# Side-chain mutations in a minibinder against an acyl-CoA thioesterase

The site on this acyl-CoA thioesterase from Acidobacteriaceae posed a mixed chemical problem. Its extended C-terminal strand offered backbone groups for hydrogen bonding, but charged and hydrophobic side chains lay interspersed along it and across the neighboring sheet. A binder had to accommodate all three kinds of chemistry. All structures and binding effects reported here were predicted by computation, and none was measured.

Target sequence: MQEILNRLLQQDDAMMPYGKTLGFRVESIGKGEAVVTLSCSTSLHNVFGYTHGGAIFSIADTAIGLAHLSSIEENHTATTVESNIHYLRPALAGGLRASAHVVKQGRTLSFYECDITDEDGRIIARVSATMMTLEADRSRGRSEIYKAEELVVA

Starting sequence of the 94-residue minibinder: GSIKIKSWEDLKKFLHDSFKKLGIDLKLNLYAIKDYDEDDDDEDNPKERYDIYVKSLNGKKFSKKDKKKIEKLIKKIEKKLKKQGIDADIDLIN

Modelled complex:
Amino acid sequence: MQEILNRLLQQDDAMMPYGKTLGFRVESIGKGEAVVTLSCSTSLHNVFGYTHGGAIFSIADTAIGLAHLSSIEENHTATTVESNIHYLRPALAGGLRASAHVVKQGRTLSFYECDITDEDGRIIARVSATMMTLEADRSRGRSEIYKAEELVVA
Amino acid sequence: GSIKIKSWEDLKKFLHDSFKKLGIDLKLNLYAIKDYDEDDDDEDNPKERYDIYVKSLNGKKFSKKDKKKIEKLIKKIEKKLKKQGIDADIDLIN
């Protein structure tokens, strides 16, 4: 795992081909934190000429995934259980920056937040996500979530 | 009071009723997890465990007083569930 993260920081596109497809870069990966940047290009525009919401989500999703991978053991991998995004401001030309950090690391599930900002520091979107830690070697066992529920106590 | 937990529905009711007694608005995210053994045996009897997360209902952080009440209750609930052979981990997200 650490070798993969190091190669991403060296901008090795082979480690994450989706990053090459969208043109985003991994700026930093720390203990439970990561930063991903994107230069807004015309290939990423929606029909109104703003950066597509899917691209904005993609850099946040990537930053959260890398933040989580940087905080788990080498013999584990991760998957996203749930993500929620609030689009607060249209993304114009220039760069976007997704800054992810761990909010709580539980036994199996961990919670992350990510702000996406423009070059002026304005918040474009906010993402919260739940990440599940999995055994990377399926020969050592498997885990699955088979029921999930939210209970309101008011 | 000791409640015998035999089902997912029993667990949900027990957790809801237990936290309701605090009088603190909150929500619980409950996950049931199956762990499969990779022994050579053809085993269809996975180990079951539960992860539970306590969050504020309105997105605001809990007060220090409420946080302490929640954490104390979490420890009591985990102990009760363990006595019944139920592997549950409960975490406060604040």

In the starting model, the binder's first strand, from L26 to Y36, paired with target residues R142 to V153. Its second and third strands faced the target between K104 and F111. Each variant was made from, and compared with, the parent sequence, meaning the best design up to that point. All mutations were in the binder.

## Y53→F

Relative to the parent sequence, Y53→F greatly improved predicted binding. In the second strand, tyrosine had packed against target L109 and F111 and hydrogen-bonded to the L109 backbone. Phenylalanine lost that bond, kept the packing and added target S110. Binder D51 took up a bond to the L109 backbone while giving up its salt bridge to target R107. This largely hydrophobic patch probably suited a ring without a hydroxyl. F53 was carried forward.

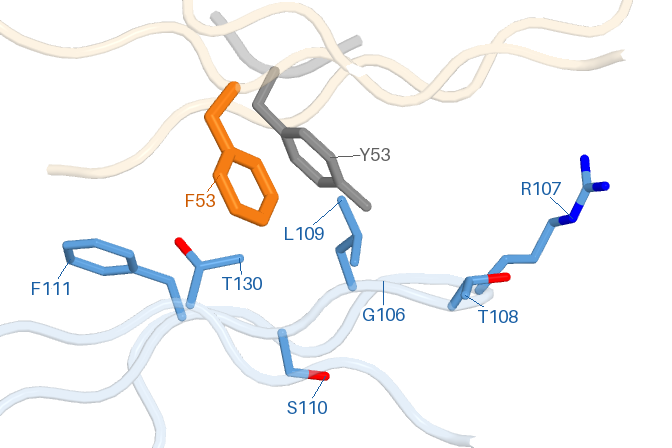
Y53→F beside target L109, S110 and F111, with the old side chain gray, the new one orange and target residues blue. Only one of the repeated predictions is pictured each time, with dashes for its possible hydrogen bonds; the text goes by what most predictions agree on, which may be fewer bonds.

## L30→K + I33→M

Upon L30→K + I33→M, the complex was predicted to form less readily. In the first strand, K30 traded packing on target L151 for a salt bridge to target E149, while M33 extended its reach from target T108 to E144 and I145. Binder H16 and L28 lost contact with target V153. The new polar contact may not have repaid the lost hydrophobic packing, though neither mutation was isolated.

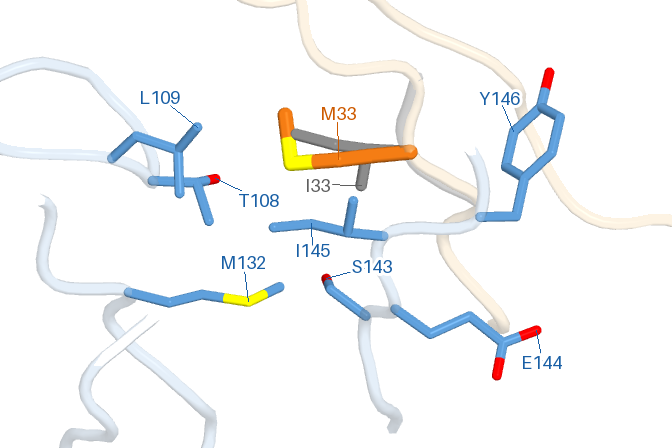
I33→M near target T108, E144 and I145.

## L30→F + D87→N

The L30→F + D87→N variant was expected to bind more weakly than the parent sequence. F30 still packed on target L151, but binder L28 no longer did. In a loop, neutral N87 lost the salt bridge to target R107, although binder D89 formed one. Either crowding by the ring or the lost charge could have been responsible.

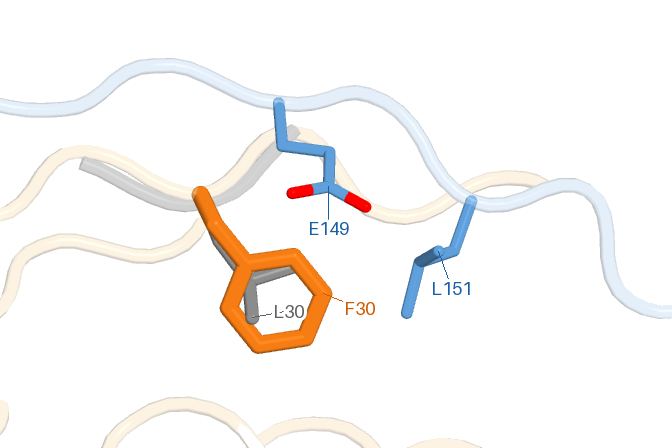
L30→F beside target E149 and L151.

## D35→P

D35→P was evaluated as unfavorable for predicted binding. Aspartate, near the end of the first strand, had hydrogen-bonded to target S143, which proline only grazed. Neighboring binder Y36 lost its backbone bond to target R142 and its contacts with target E144. Proline's constrained backbone probably distorted the strand pairing.

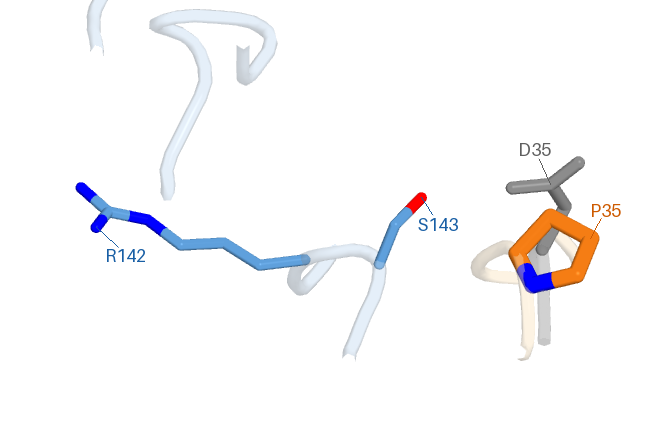
D35→P beside target R142 and S143.

## L26→E

With L26→E, predicted binding dropped sharply. At the start of the first strand, leucine had both packed on target V153 and hydrogen-bonded to its backbone. The variant yielded no reliable model of the complex, so its contacts were unknown, but a carboxylate was plausibly a poor partner for valine.

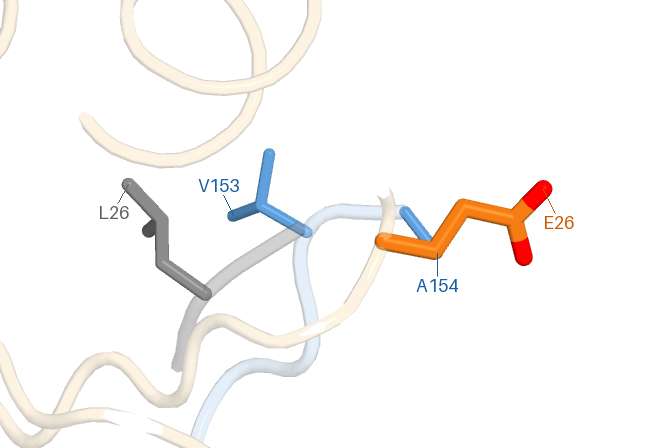
L26→E laid onto the parent's pose, near target V153 and A154.

## Y31→D + E38→N

Predicted binding deteriorated greatly with Y31→D + E38→N. In the middle of the first strand, Y31 had packed on target L109, I145 and A148 and hydrogen-bonded to target E82. D31 kept only L109 and I145, and binder F53 lost target S110 and F111. In a loop, N38 gained bonds to the backbone of target R138 and S139. Replacing a large ring with an acid near target E82 was the likelier cause, though the pair did not establish this.

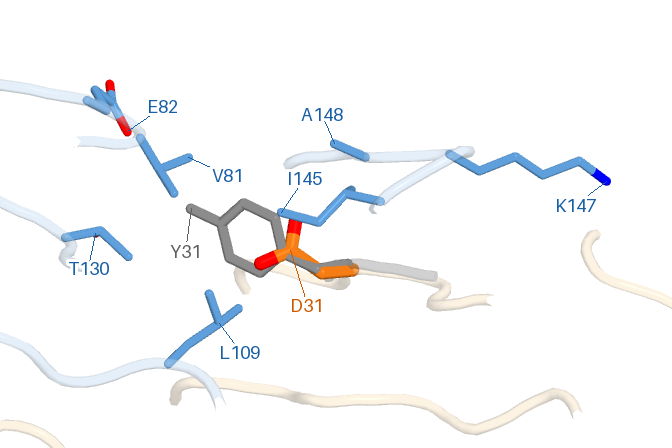
Y31→D among target E82, L109, I145 and A148.

## N29→K + D51→N

Upon N29→K + D51→N, the modelled complex formed more readily. In the first strand, N29 had hydrogen-bonded to target E150, whereas K29 formed salt bridges with both E82 and E150. In the second strand, N51 kept its packing on target L109 but lost the backbone bond. Binder Y31 gained a hydrogen bond to target T130, and binder D89 exchanged its bond to the target R107 backbone for a salt bridge. Lysine plausibly complemented the acidic patch, but the gain belonged to the pair, and both mutations were kept.

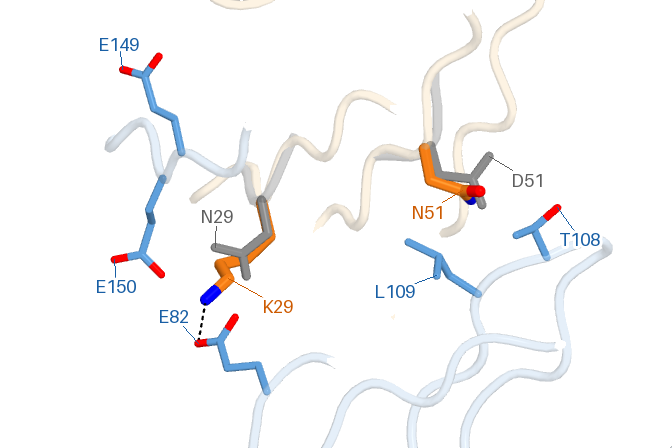
N29→K + D51→N with target E82, L109 and E150.

## F53→L

One would have expected F53→L to weaken binding relative to the new parent sequence. Phenylalanine had covered target L109, S110, F111 and T130, while leucine made only marginal contact with T130. Binder Y31 also lost its bond to that threonine. Hydrophobicity alone thus seemed insufficient here without the reach and flat face of a ring.

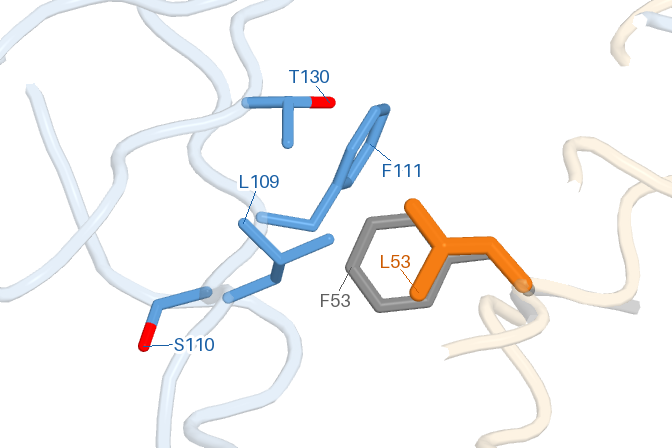
F53→L facing target L109, S110, F111 and T130.

## D25→Y

The computed effect of D25→Y on binding was roughly neutral. Both side chains packed on the target's terminal A154 from the loop before the first strand. Binder K20 lost its contacts with target V153 and A154 at no evident cost, suggesting a tolerant edge of the interface. D25 was retained.

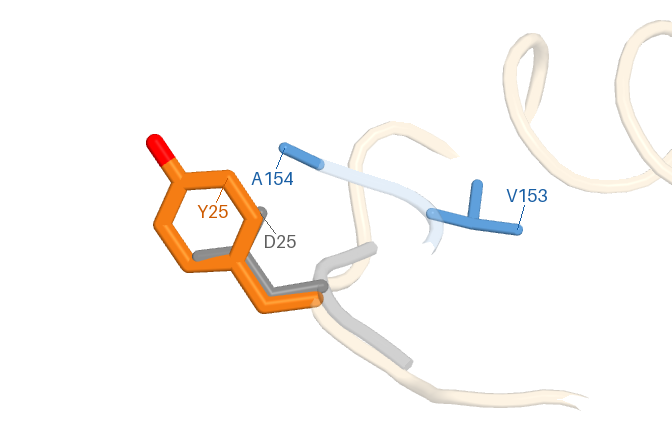
D25→Y near target V153 and A154.

## Y36→M

With Y36→M, predicted binding stayed about level. At the end of the first strand, tyrosine had packed on target R142 and E144 and hydrogen-bonded to E144. Methionine kept only the backbone bond to R142, so the tyrosine side chain appeared to contribute little. The parent sequence was unchanged.

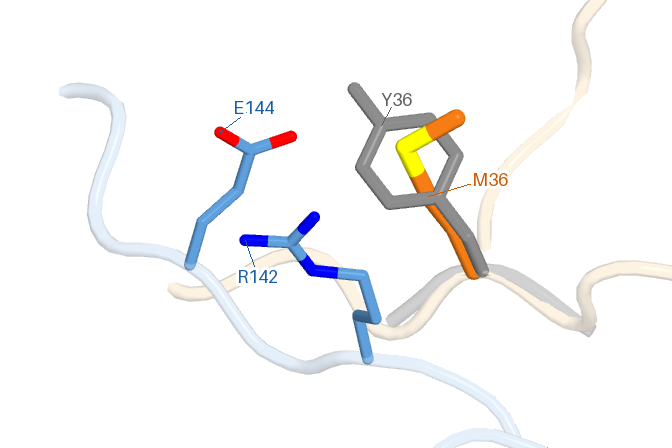
Y36→M beside target R142 and E144.

## Y36→L

Y36→L left predicted binding essentially unchanged. Leucine preserved the backbone bond to target R142 and the packing on R142 and E144, but could not make the hydrogen bond to E144. Together with methionine, it suggested that the backbone mattered more here than the side chain. Y36 was retained.

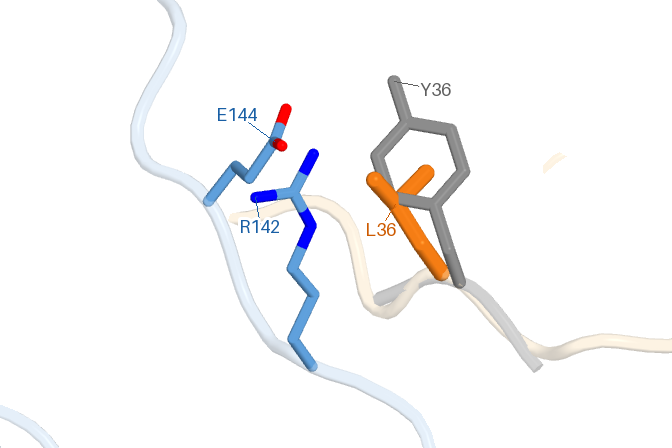
Y36→L beside target R142 and E144.

## L26→R

Upon L26→R, the complex was predicted to form far less readily. Leucine's contacts with target V153 had no counterpart to examine, because the variant could not be placed with confidence. Since both charges had fared badly, the position probably needed a nonpolar side chain.

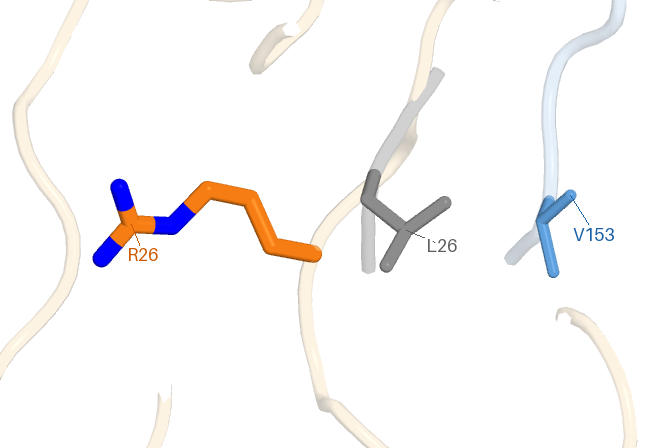
L26→R laid onto the parent's pose, next to target V153.

## A32→W + Y50→I

The A32→W + Y50→I variant was expected to bind more weakly. In the first strand, W32 preserved alanine's backbone bonds and packing with target Y146 and K147. In the second, I50 lost tyrosine's marginal contact with Y146. Hydrogen bonds from binder Y36 to target E144 and from binder E48 to target Y146 disappeared. The bulky indole may have displaced its neighbors, but its effect could not be separated from that of I50.

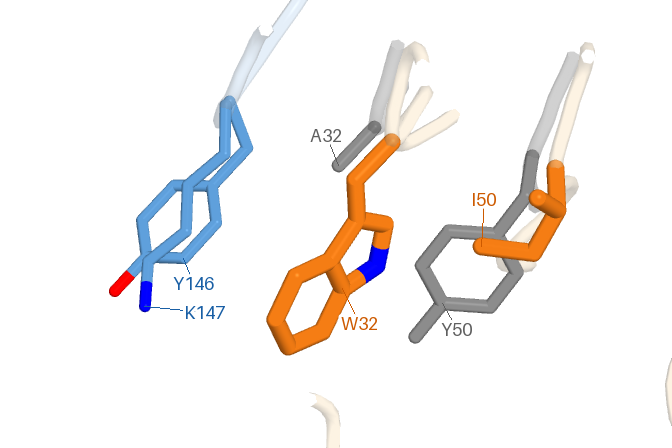
A32→W + Y50→I around target Y146 and K147.

## L30→V + A32→G

L30→V + A32→G was judged about neutral for predicted binding. V30 kept the backbone bond to target E149 and the packing on target L151. G32 lost alanine's packing but stayed paired with target Y146 and K147, and binder I33 gained contact with target I145. Smaller residues seemed acceptable while the pairing held. This variant was not adopted.

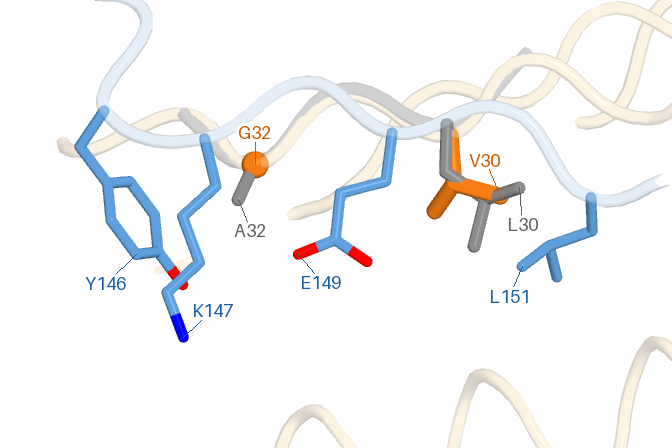
L30→V + A32→G along target Y146, K147, E149 and L151.

## L28→D

With L28→D, predicted binding fell steeply. This first-strand leucine had paired with the backbone of target L151 and packed on both L151 and V153. No dependable pose emerged for the variant. A short, charged side chain with little preference for strands probably suited neither role.

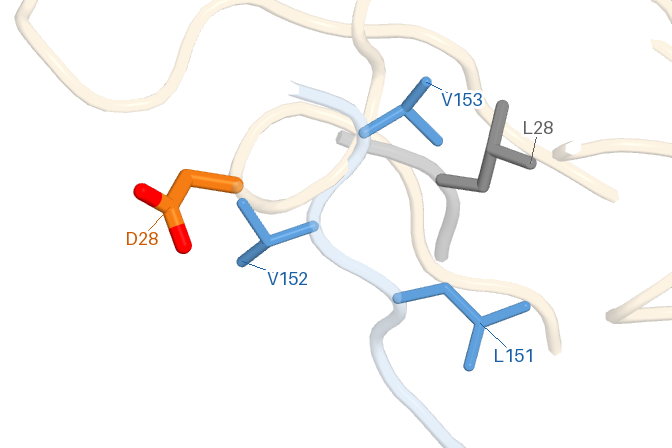
L28→D laid onto the parent's pose, near target L151, V152 and V153.

## A32→G + D89→E

Relative to the parent sequence, A32→G + D89→E improved predicted binding. G32 again kept its backbone bonds while losing side-chain packing, and binder I33 reached target I145. In the third strand, E89 retained the salt bridge to target R107 and added packing and a hydrogen bond to its backbone. The longer acid was the likelier contributor, since G32 had appeared in a neutral pair, but neither was tested alone. Both were carried forward.

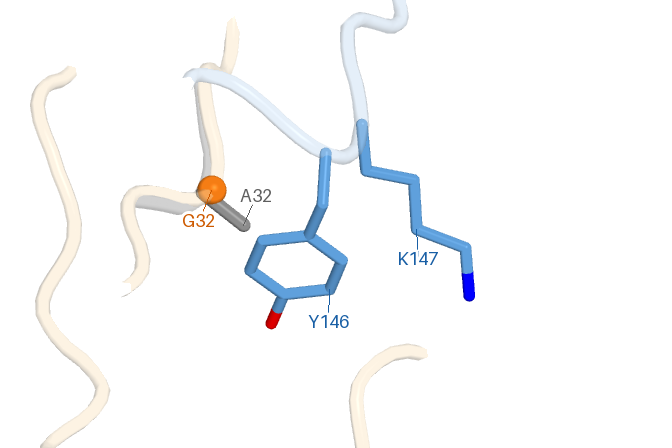
A32→G opposite target Y146 and K147.

## Y31→S

Upon Y31→S, the modelled complex formed less readily. Tyrosine had packed on target V81, L109, T130, I145 and A148 and hydrogen-bonded to E82 and T130. Serine lost these bonds and only brushed the surface, while binder I33 lost target I145 and binder F53 lost target T130. A hydroxyl apparently could not substitute for the ring that spanned this patch.

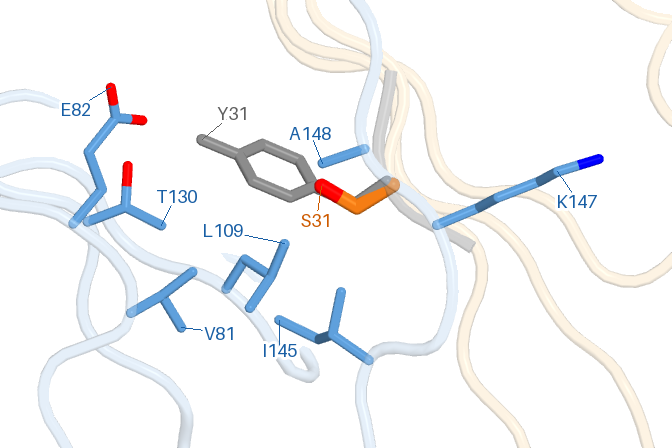
Y31→S among target V81, E82, L109, T130, I145 and A148.

## L26→E + D87→Y

The L26→E + D87→Y variant was expected to bind far more weakly. The mutations replaced the leucine on target V153 and the loop acid paired with target R107, and no trustworthy pose resulted. L26→E alone had behaved the same way in an earlier parent, so the effect of Y87 remained unknown.

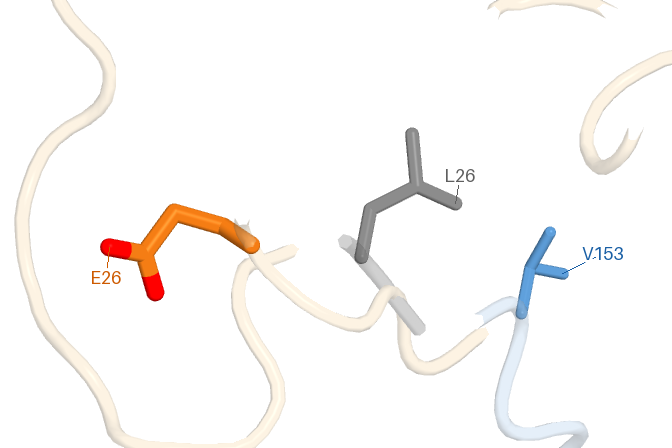
L26→E laid onto the parent's pose, beside target V153.

## Resulting design

The best design overall carried N29→K + A32→G + D51→N + Y53→F + D89→E. It was predicted to bind far better than the starting design, with a confidently modelled interface.

Final sequence: GSIKIKSWEDLKKFLHDSFKKLGIDLKLKLYGIKDYDEDDDDEDNPKERYNIFVKSLNGKKFSKKDKKKIEKLIKKIEKKLKKQGIDAEIDLIN

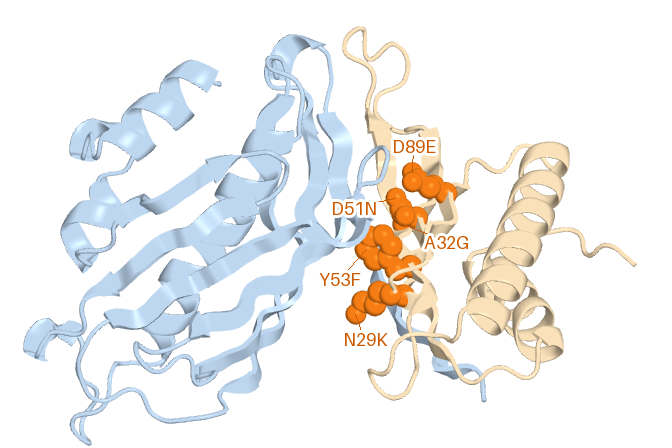
The final complex, with the target pale blue, the binder pale orange and side chains that differ from the start as orange spheres.

## Preferences of the site

The predictions favored continuous strand pairing with target R142 to V153, supported by binder L26 and L28 on target V153 and L151. They also favored tyrosine at binder position 31, spanning target L109, T130 and I145, and phenylalanine at position 53, against target L109 and F111. With less certainty, because the evidence came from paired mutations, they favored lysine at 29 near target E82 and E150, a long acid at 89 near target R107, an aliphatic residue at 30 and a small one at 32. Binder positions 25 and 36 tolerated the substitutions tried. The changes to avoid, on these predictions, were charged residues at 26 or 28, loss of the ring at 31 or 53, and proline at 35 within the paired strand.